Interviewer: What surface does the binder cover?

Designer: A patch of strands and adjoining loops on a VOC family protein from Flavobacteriia, with exposed hydrophobic side chains among charged ones. Every structure and outcome here is a likely but unverified computational prediction.

Interviewer: The target is: MAHLPAWIEIPVTDLDRAENFYSSIMGIEFRRINLGNGLILSLFPTKPNEVGGALACLPSHYHPGETGPLVYLNTESVEACINLVEDAGGVVIVPLTQISEERGYMAVFRDSEGNRVGIMGSM

The starting nanobody is: QVQLVESGGGLVQPGGSLRLSCAASGFTVSSYNVGWFRQDPGKEREFVAALFTRYNAAAYADSVKGRFTISRDNAKNTLYLQMNNPKPEDTAVYYCARQKGFNPETEPEYYDYWGQGTQVTVSS

Predicted starting complex, target first:
């Protein structure tokens, strides 16, 4: 069975700032797609069999904020990622926390745009 | 059963225009993300343009933006690429393709059906 989430969009107001934030804490690079309706997407690097997502910039439709769904992004090391958040311009909300031996670790931060975002991984 | 057949390639002069067609069978063009790619010999296929159904919008590679237009005719189940003001660097084999999924992906690995290609040559 496929994953229940099919696609994830994280609203941003400054795409350069948001890309820099996520690149700094997760070591990823984005590809941008500029759509004809003014929406600009910065795609997270994912494989075809993974749930994909994007940073989405269109001020009339995408509004960063701390309320609403909480998305957890996968990362190889939650500890490495969360330790970089404040230097990158975010705020740690829930520090490194072990879920269980089998499921690994989680943390929650506020990103450069003001969204509440989680991370999860084996370390 | 799923089939894509390109046509309309040929020789065009810089500053002219050319329209490529892609006749689809075995699926409805309006129900899938569809696009155009191009390839130089010995290189990987390069994204040119796509229509993304989730957003009801087109995306273009920077190198063709403002010059090329992707469109479709649902009654004919056909995808088009209008190539205005082509340049010598636009010379390539052009392919139409259908995406596996519905995410706004521009890499060839996300596309599961491809046409045979049509050659476009822009004289210098």
């Amino acid at each position: 069975m496929a994953h229940l989430p099919a696609w994830i969009e994280i609203p941003v107001t400054d795409l350069d700032r948001a890309e820099n934030f996520y690149s700094s804490i997760m070591g990823i690079e984005f590809r941008r797609i500029n759509l004809g309706n003014g929406l600009i997407l910065s795609l997270f690097p994912t494989k075809p069999n993974e749930v994909g997502g994007a940073l989405a910039c269109l001020p009339s439709h995408y509004h960063p904020g701390e309320t609403g769904p909480l998305v957890y992004l996968n990362t190889e090391s939650v500890e490495a990622c969360i330790n970089l958040v404040e230097d990158a311009g975010g705020v740690v909300i829930v520090p490194l926390t072990q879920i269980s031996e089998e499921r690994g670790y989680m943390a929650v931060f506020r990103d450069s745009e003001g969204n509440r975002v989680g991370i999860m991984g084996s370390m | 059963q799923v089939q894509l057949v390109e046509s309309g390639g040929g020789l065009v002069q810089p500053g002219g225009s050319l329209r490529l067609s892609c006749a689809a069978s075995g699926f409805t063009v309006s129900s899938y993300n569809v696009g155009w790619f191009r390839q130089d010999p010995g290189k990987e296929r390069e994204f040119v343009a796509a229509l993304f159904t989730r957003y009801n919008a087109a995306a273009y590679a920077d190198s063709v933006k403002g010059r090329f237009t992707i469109s479709r005719d649902n009654a004919k189940n056909t995808l088009y690429l209008q190539m205005n003001n082509p340049k010598p660097e636009d010379t390539a084999v052009y392919y139409c393709a259908r995406q596996k999924g519905f995410n706004p992906e521009t890499e060839p690995e996300y596309y599961d059906y491809w046409g045979q290609g049509t050659q476009v040559t822009v004289s210098s």

Numbering runs sequentially along each chain. How do they meet?

Designer: The binder's CDR2 loop covers target Trp7, Glu9, Leu35, Leu39 and Leu41. Its CDR3 loop shares Trp7 and Leu41 and extends to Arg31, Ile33, Thr46 and Pro48. Each variant changes the binder and is compared with the parent, the best design so far.

Interviewer: What does Tyr55Leu/Asn103His/Tyr110Asn do?

Designer: Predicted binding is greatly reduced, with no reliable pose. In the parent, binder Tyr55 hydrogen-bonds to target Trp7 and Glu9, Asn103 rests against Trp7, and Tyr110 covers Pro48. Losing both aromatic rings may be too much.

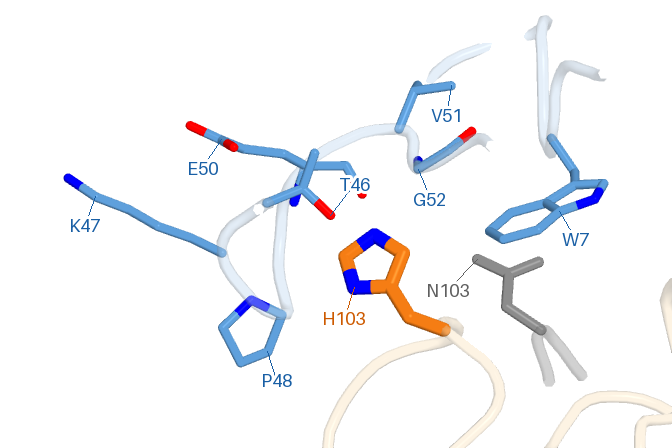
Asn103His near Trp7 and Thr46, with the old side chain gray, the new orange and target residues blue. Here and below, any dashes link polar atoms that lie close in one sampled model; the discussion ignores those that don't recur across predictions.

Interviewer: And Tyr55Ile/Phe102Met?

Designer: Predicted affinity decreases sharply, and the placement is uncertain. Binder Phe102 has no steady contact to lose, so I suspect position 55: isoleucine suits the target's leucines but cannot hydrogen-bond to Glu9.

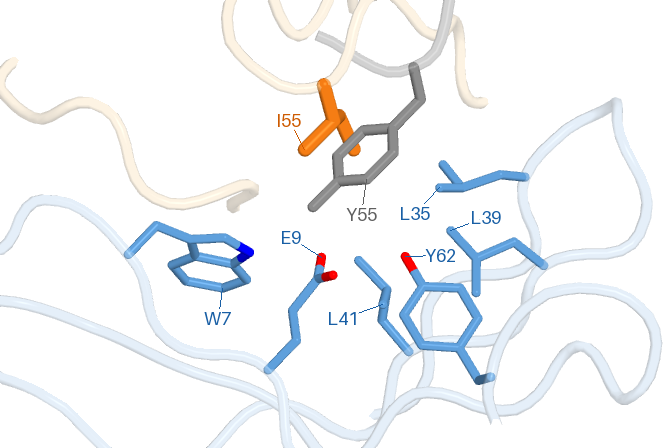
Tyr55Ile near Trp7, Glu9 and Leu39.

Interviewer: What about Asn103Ile/Glu107Asn/Glu109Asp?

Designer: It is predicted to be very harmful. In the parent, these CDR3 residues meet target Trp7, Arg31 (faintly) and Pro48, respectively. Without a trustworthy pose, the cause is unclear.

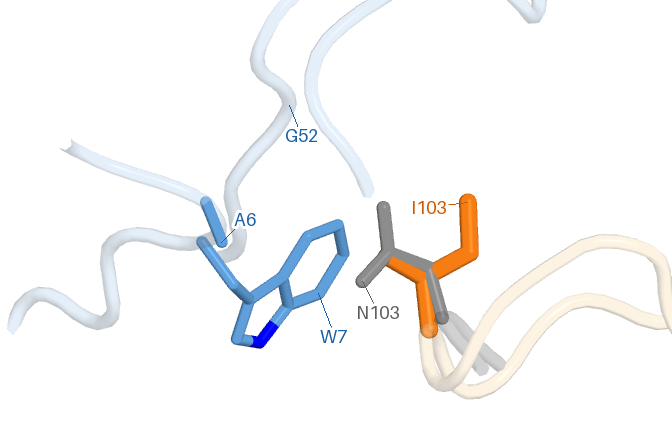
Asn103Ile near Ala6 and Trp7.

Interviewer: Ala57Tyr/Pro104Thr?

Designer: Predicted binding is much reduced, again without a dependable pose. Binder Ala57 grazes target Leu35 and Gly36, where tyrosine may not fit. Pro104 lies against Trp7 and Leu41, and threonine is more polar and flexible.

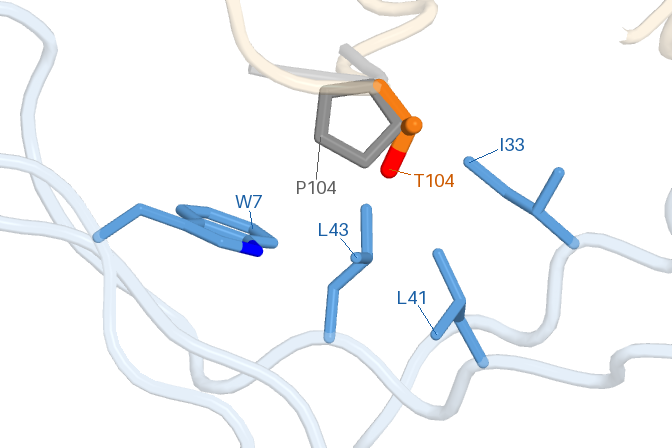
Pro104Thr, laid onto the parent's pose, near Trp7 and Leu41.

Interviewer: How does Asn103Arg/Tyr110Phe fare?

Designer: Predicted affinity increases, and this becomes the parent. The longer Arg103 keeps target Trp7 and adds hydrogen bonds to Thr46 and the Glu50 backbone. Phe110 gives up tyrosine's bond to the Thr46 backbone but lies against Lys47 as well as Pro48. Either change could explain the gain, which comes despite binder Ala58 losing its backbone bond to target Gly36.

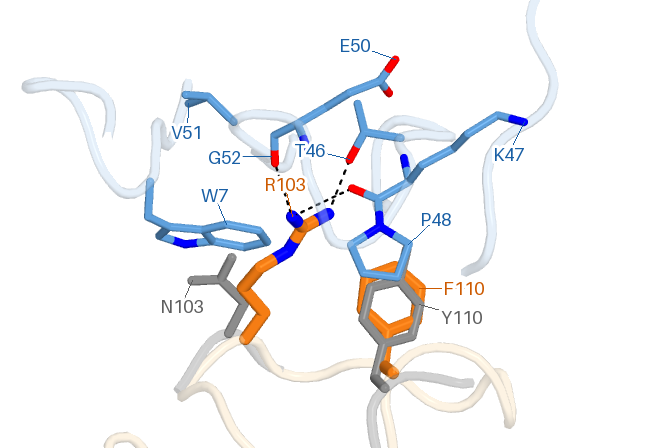
Asn103Arg/Tyr110Phe near Trp7, Thr46, Pro48 and Glu50.

Interviewer: Next is Arg54Leu/Phe102Pro/Glu107Ile/Asp112Pro.

Designer: Predicted binding is improved, so all four carry forward. Leu54 meets target Trp7, where arginine has no steady contact in the parent. Ile107 still touches Arg31, without glutamate's salt bridge, and the bond to Gly36 returns. Position 102 loses target Ala6 and Trp7, while 112 stays clear. The prolines may help by stiffening CDR3.

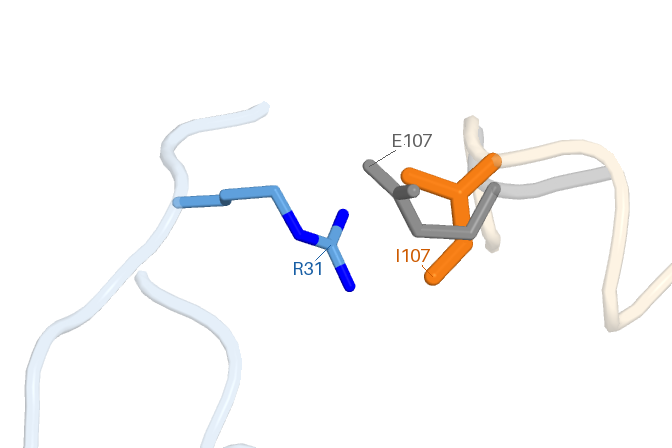
Glu107Ile beside Arg31.

Interviewer: Then Thr53Arg/Ala59Lys/Thr106Val?

Designer: This is predicted to be helpful and becomes the parent. Lys59 reaches the target's Asn34 backbone, hydrogen-bonding where alanine only grazes. Val106 keeps threonine's contact with Ile33, a natural partner for a nonpolar side chain. Position 53 makes no steady contact either way. Binder Pro102 and Arg103 gain target Trp7 and Leu43, respectively, though Arg103 nears the like-charged Arg31 and the bonds to Gly36 and Glu50 go.

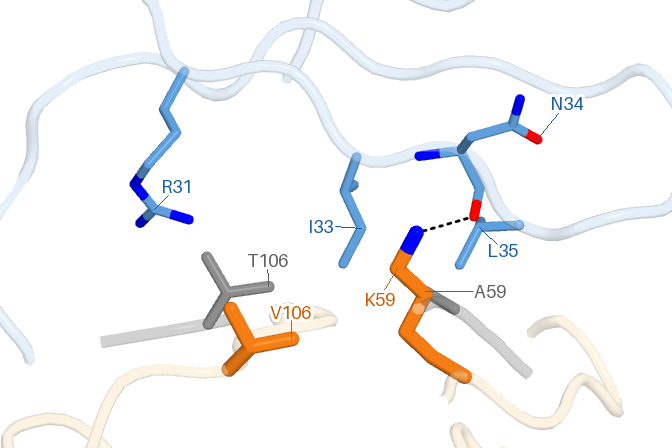
Ala59Lys/Thr106Val near Ile33 and Asn34.

Interviewer: What follows from Pro102Ile/Ile107Leu/Phe110Leu?

Designer: A large decrease in predicted affinity, with no credible pose. Binder Ile107 hardly touches the target, so likelier causes are losing proline's rigidity beside target Trp7 or the flat ring against Lys47 and Pro48.

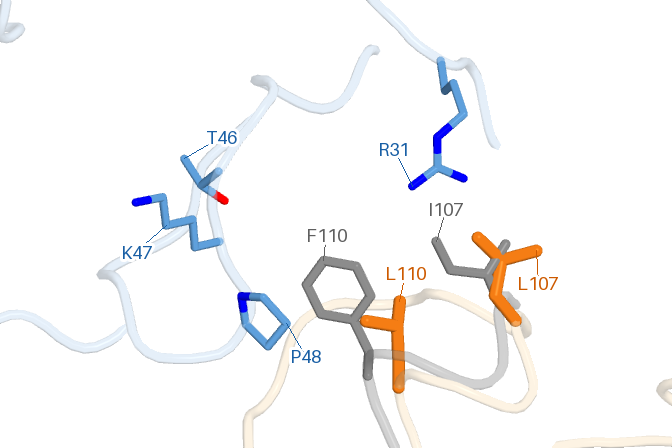
Phe110Leu and Ile107Leu near Arg31, Lys47 and Pro48.

Interviewer: And Leu54Ala/Arg103Met?

Designer: Predicted binding is strongly reduced. Ala54 falls short of target Trp7. Met103 keeps Trp7 but loses Leu43 and arginine's hydrogen bonds to Thr46 and the Phe44 backbone. Removing the positive charge near Arg31 apparently cannot compensate.

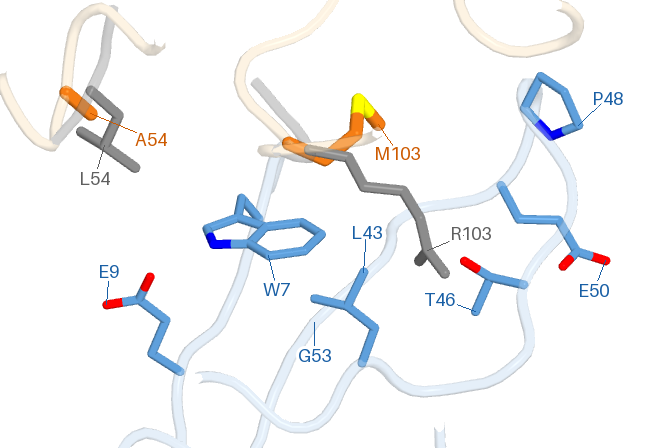
Arg103Met and Leu54Ala near Trp7, Leu43 and Thr46.

Interviewer: What about Tyr55Phe/Phe110Leu?

Designer: The pair is predicted to be very harmful, and no pose is convincing. Phe55 lacks the hydroxyl for bonding to target Trp7 and Glu9, while Leu110 offers Pro48 no ring. Either could be responsible.

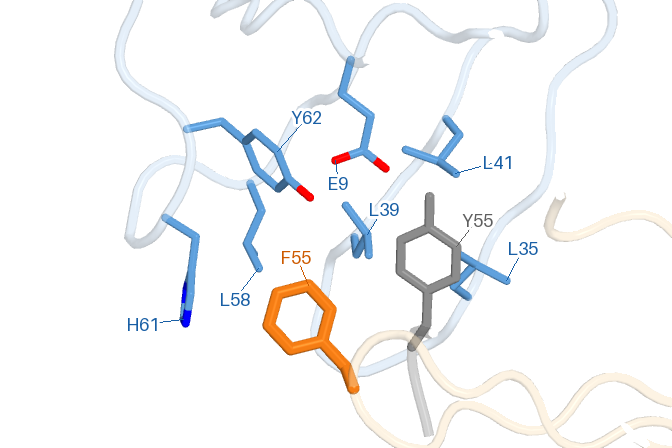
Tyr55Phe near Glu9, Leu39 and Tyr62.

Interviewer: Lys59Ala/Pro102Asn/Arg103Asn/Phe110Trp?

Designer: Predicted affinity decreases greatly. Ala59 loses the bond to target Asn34, and Asn102 leaves Trp7. Asn103 keeps Trp7 and Thr46 but loses Phe44 and Leu43. Trp110 adds contact with Thr46, and the Gly36 bond returns, but these gains seem insufficient.

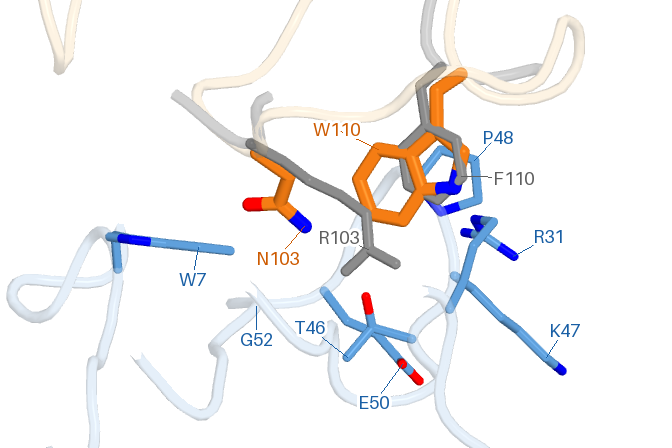
Arg103Asn/Phe110Trp near Trp7, Thr46 and Pro48.

Interviewer: How about Tyr55Leu/Ala58Val/Pro102Val?

Designer: Predicted binding is far lower. Leu55 abandons tyrosine's contacts for target His61. Binder Leu54 shifts from Trp7 to Glu9, Leu39 and Leu41, but cannot supply the missing hydrogen bonds. Val58 only brushes Leu35, and Val102 keeps Trp7.

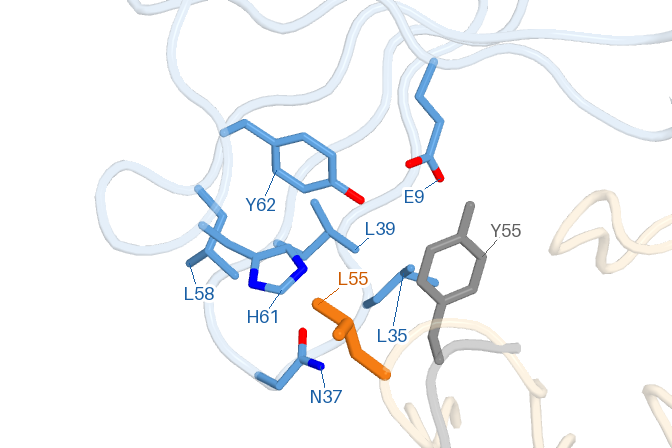
Tyr55Leu near Glu9, Leu39 and His61.

Interviewer: And Pro104Ala/Ile107Tyr?

Designer: That is predicted to be highly harmful. Pro104 nestles against target Trp7, Leu41 and Leu43, whereas alanine only skims this patch, and binder Leu54 also loses Trp7. Tyr107 gains contact with Arg31, so the underfilled hydrophobic patch is the likelier cause.

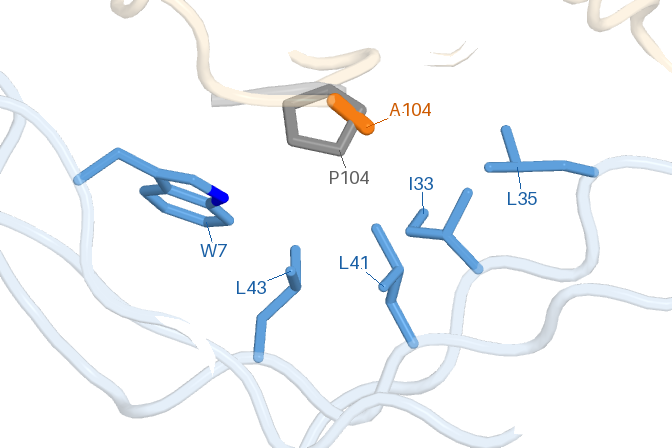
Pro104Ala near Trp7, Leu41 and Leu43.

Interviewer: What does Pro102Arg/Glu109Ser do?

Designer: Predicted affinity decreases steeply. Arg102 trades target Trp7 for Ala6, and the short Ser109 nearly loses Pro48. The disturbance seems to spread: binder Tyr55 loses Leu41 and switches a hydrogen bond from Trp7 to target Tyr62.

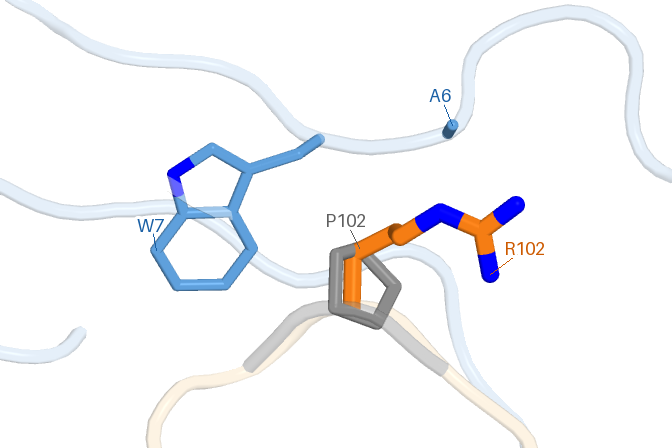
Pro102Arg near Ala6 and Trp7.

Interviewer: Tyr55Leu/Pro102Phe/Pro104Gly/Ile107Lys?

Designer: Predicted binding is severely reduced, and the pose is unresolved. The tyrosine and both prolines that meet target Trp7 go together, and lysine may repel Arg31. Their effects cannot be separated.

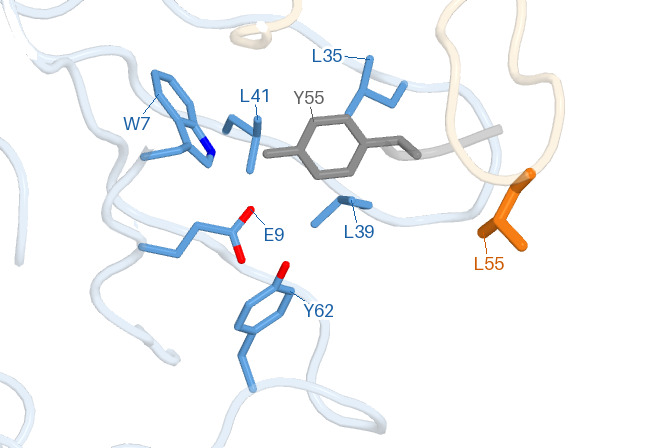
Tyr55Leu, laid onto the parent's pose, near Trp7 and Glu9.

Interviewer: What happens with Tyr55Phe/Glu109Val/Phe110Tyr?

Designer: Predicted affinity decreases. Phe55 keeps target Leu39 but leaves Trp7 and Glu9 for His61 and Tyr62. Val109 and Tyr110 both hold Pro48, with Tyr110 losing Lys47 but bonding to the Thr46 backbone. I infer that the hydroxyl at 55 helps position the ring.

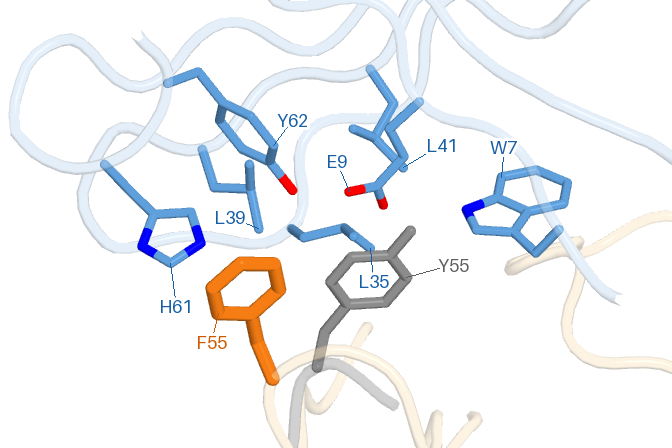
Tyr55Phe near Trp7, Glu9, His61 and Tyr62.

Interviewer: And Tyr55Met/Ala57Pro?

Designer: It is predicted to be very harmful, with no reliable placement. Methionine cannot reproduce tyrosine's hydrogen bonds, and proline may distort CDR2 where Ala57 touches target Leu35.

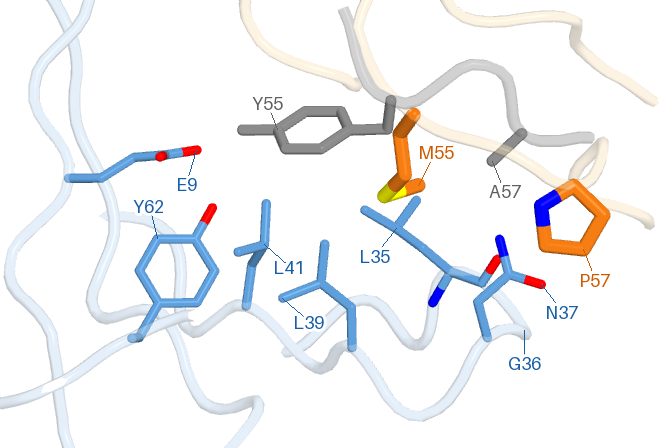
Tyr55Met/Ala57Pro, laid onto the parent's pose, near Glu9 and Leu35.

Interviewer: Which design is best overall?

Designer: The one combining Asn103Arg/Tyr110Phe, Arg54Leu/Phe102Pro/Glu107Ile/Asp112Pro and Thr53Arg/Ala59Lys/Thr106Val. Its modelled interface is confident, and predicted binding is greatly improved over the start.

Its sequence is: QVQLVESGGGLVQPGGSLRLSCAASGFTVSSYNVGWFRQDPGKEREFVAALFRLYNAAKYADSVKGRFTISRDNAKNTLYLQMNNPKPEDTAVYYCARQKGPRPEVIPEFYPYWGQGTQVTVSS

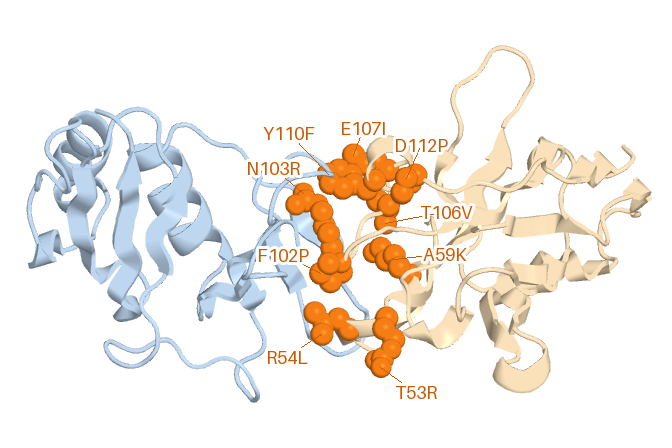
The final complex, target pale blue and binder pale orange, with side chains that differ from the start as orange spheres.

Interviewer: So what does this target want?

Designer: The predictions favor surrounding target Trp7 and its neighboring leucines with binder Leu54, Tyr55, Pro102 and Pro104. Tyr55 combines a ring for the leucines with a hydroxyl for Trp7 and Glu9. Arg103 supplies length and hydrogen-bond donors for target Phe44 and Thr46.

Around that core, they favor binder Phe52 and a small Ala57 against target Leu35, Lys59 reaching the Asn34 backbone, Glu105 pairing with Arg31, Val106 against Ile33, and Glu109 and an aromatic Phe110 over Pro48.

They disfavor replacing binder Tyr55 or the prolines at 102 and 104, shrinking 54 or 103, and removing the ring at 110. Because changes always come in groups, each preference is an inference.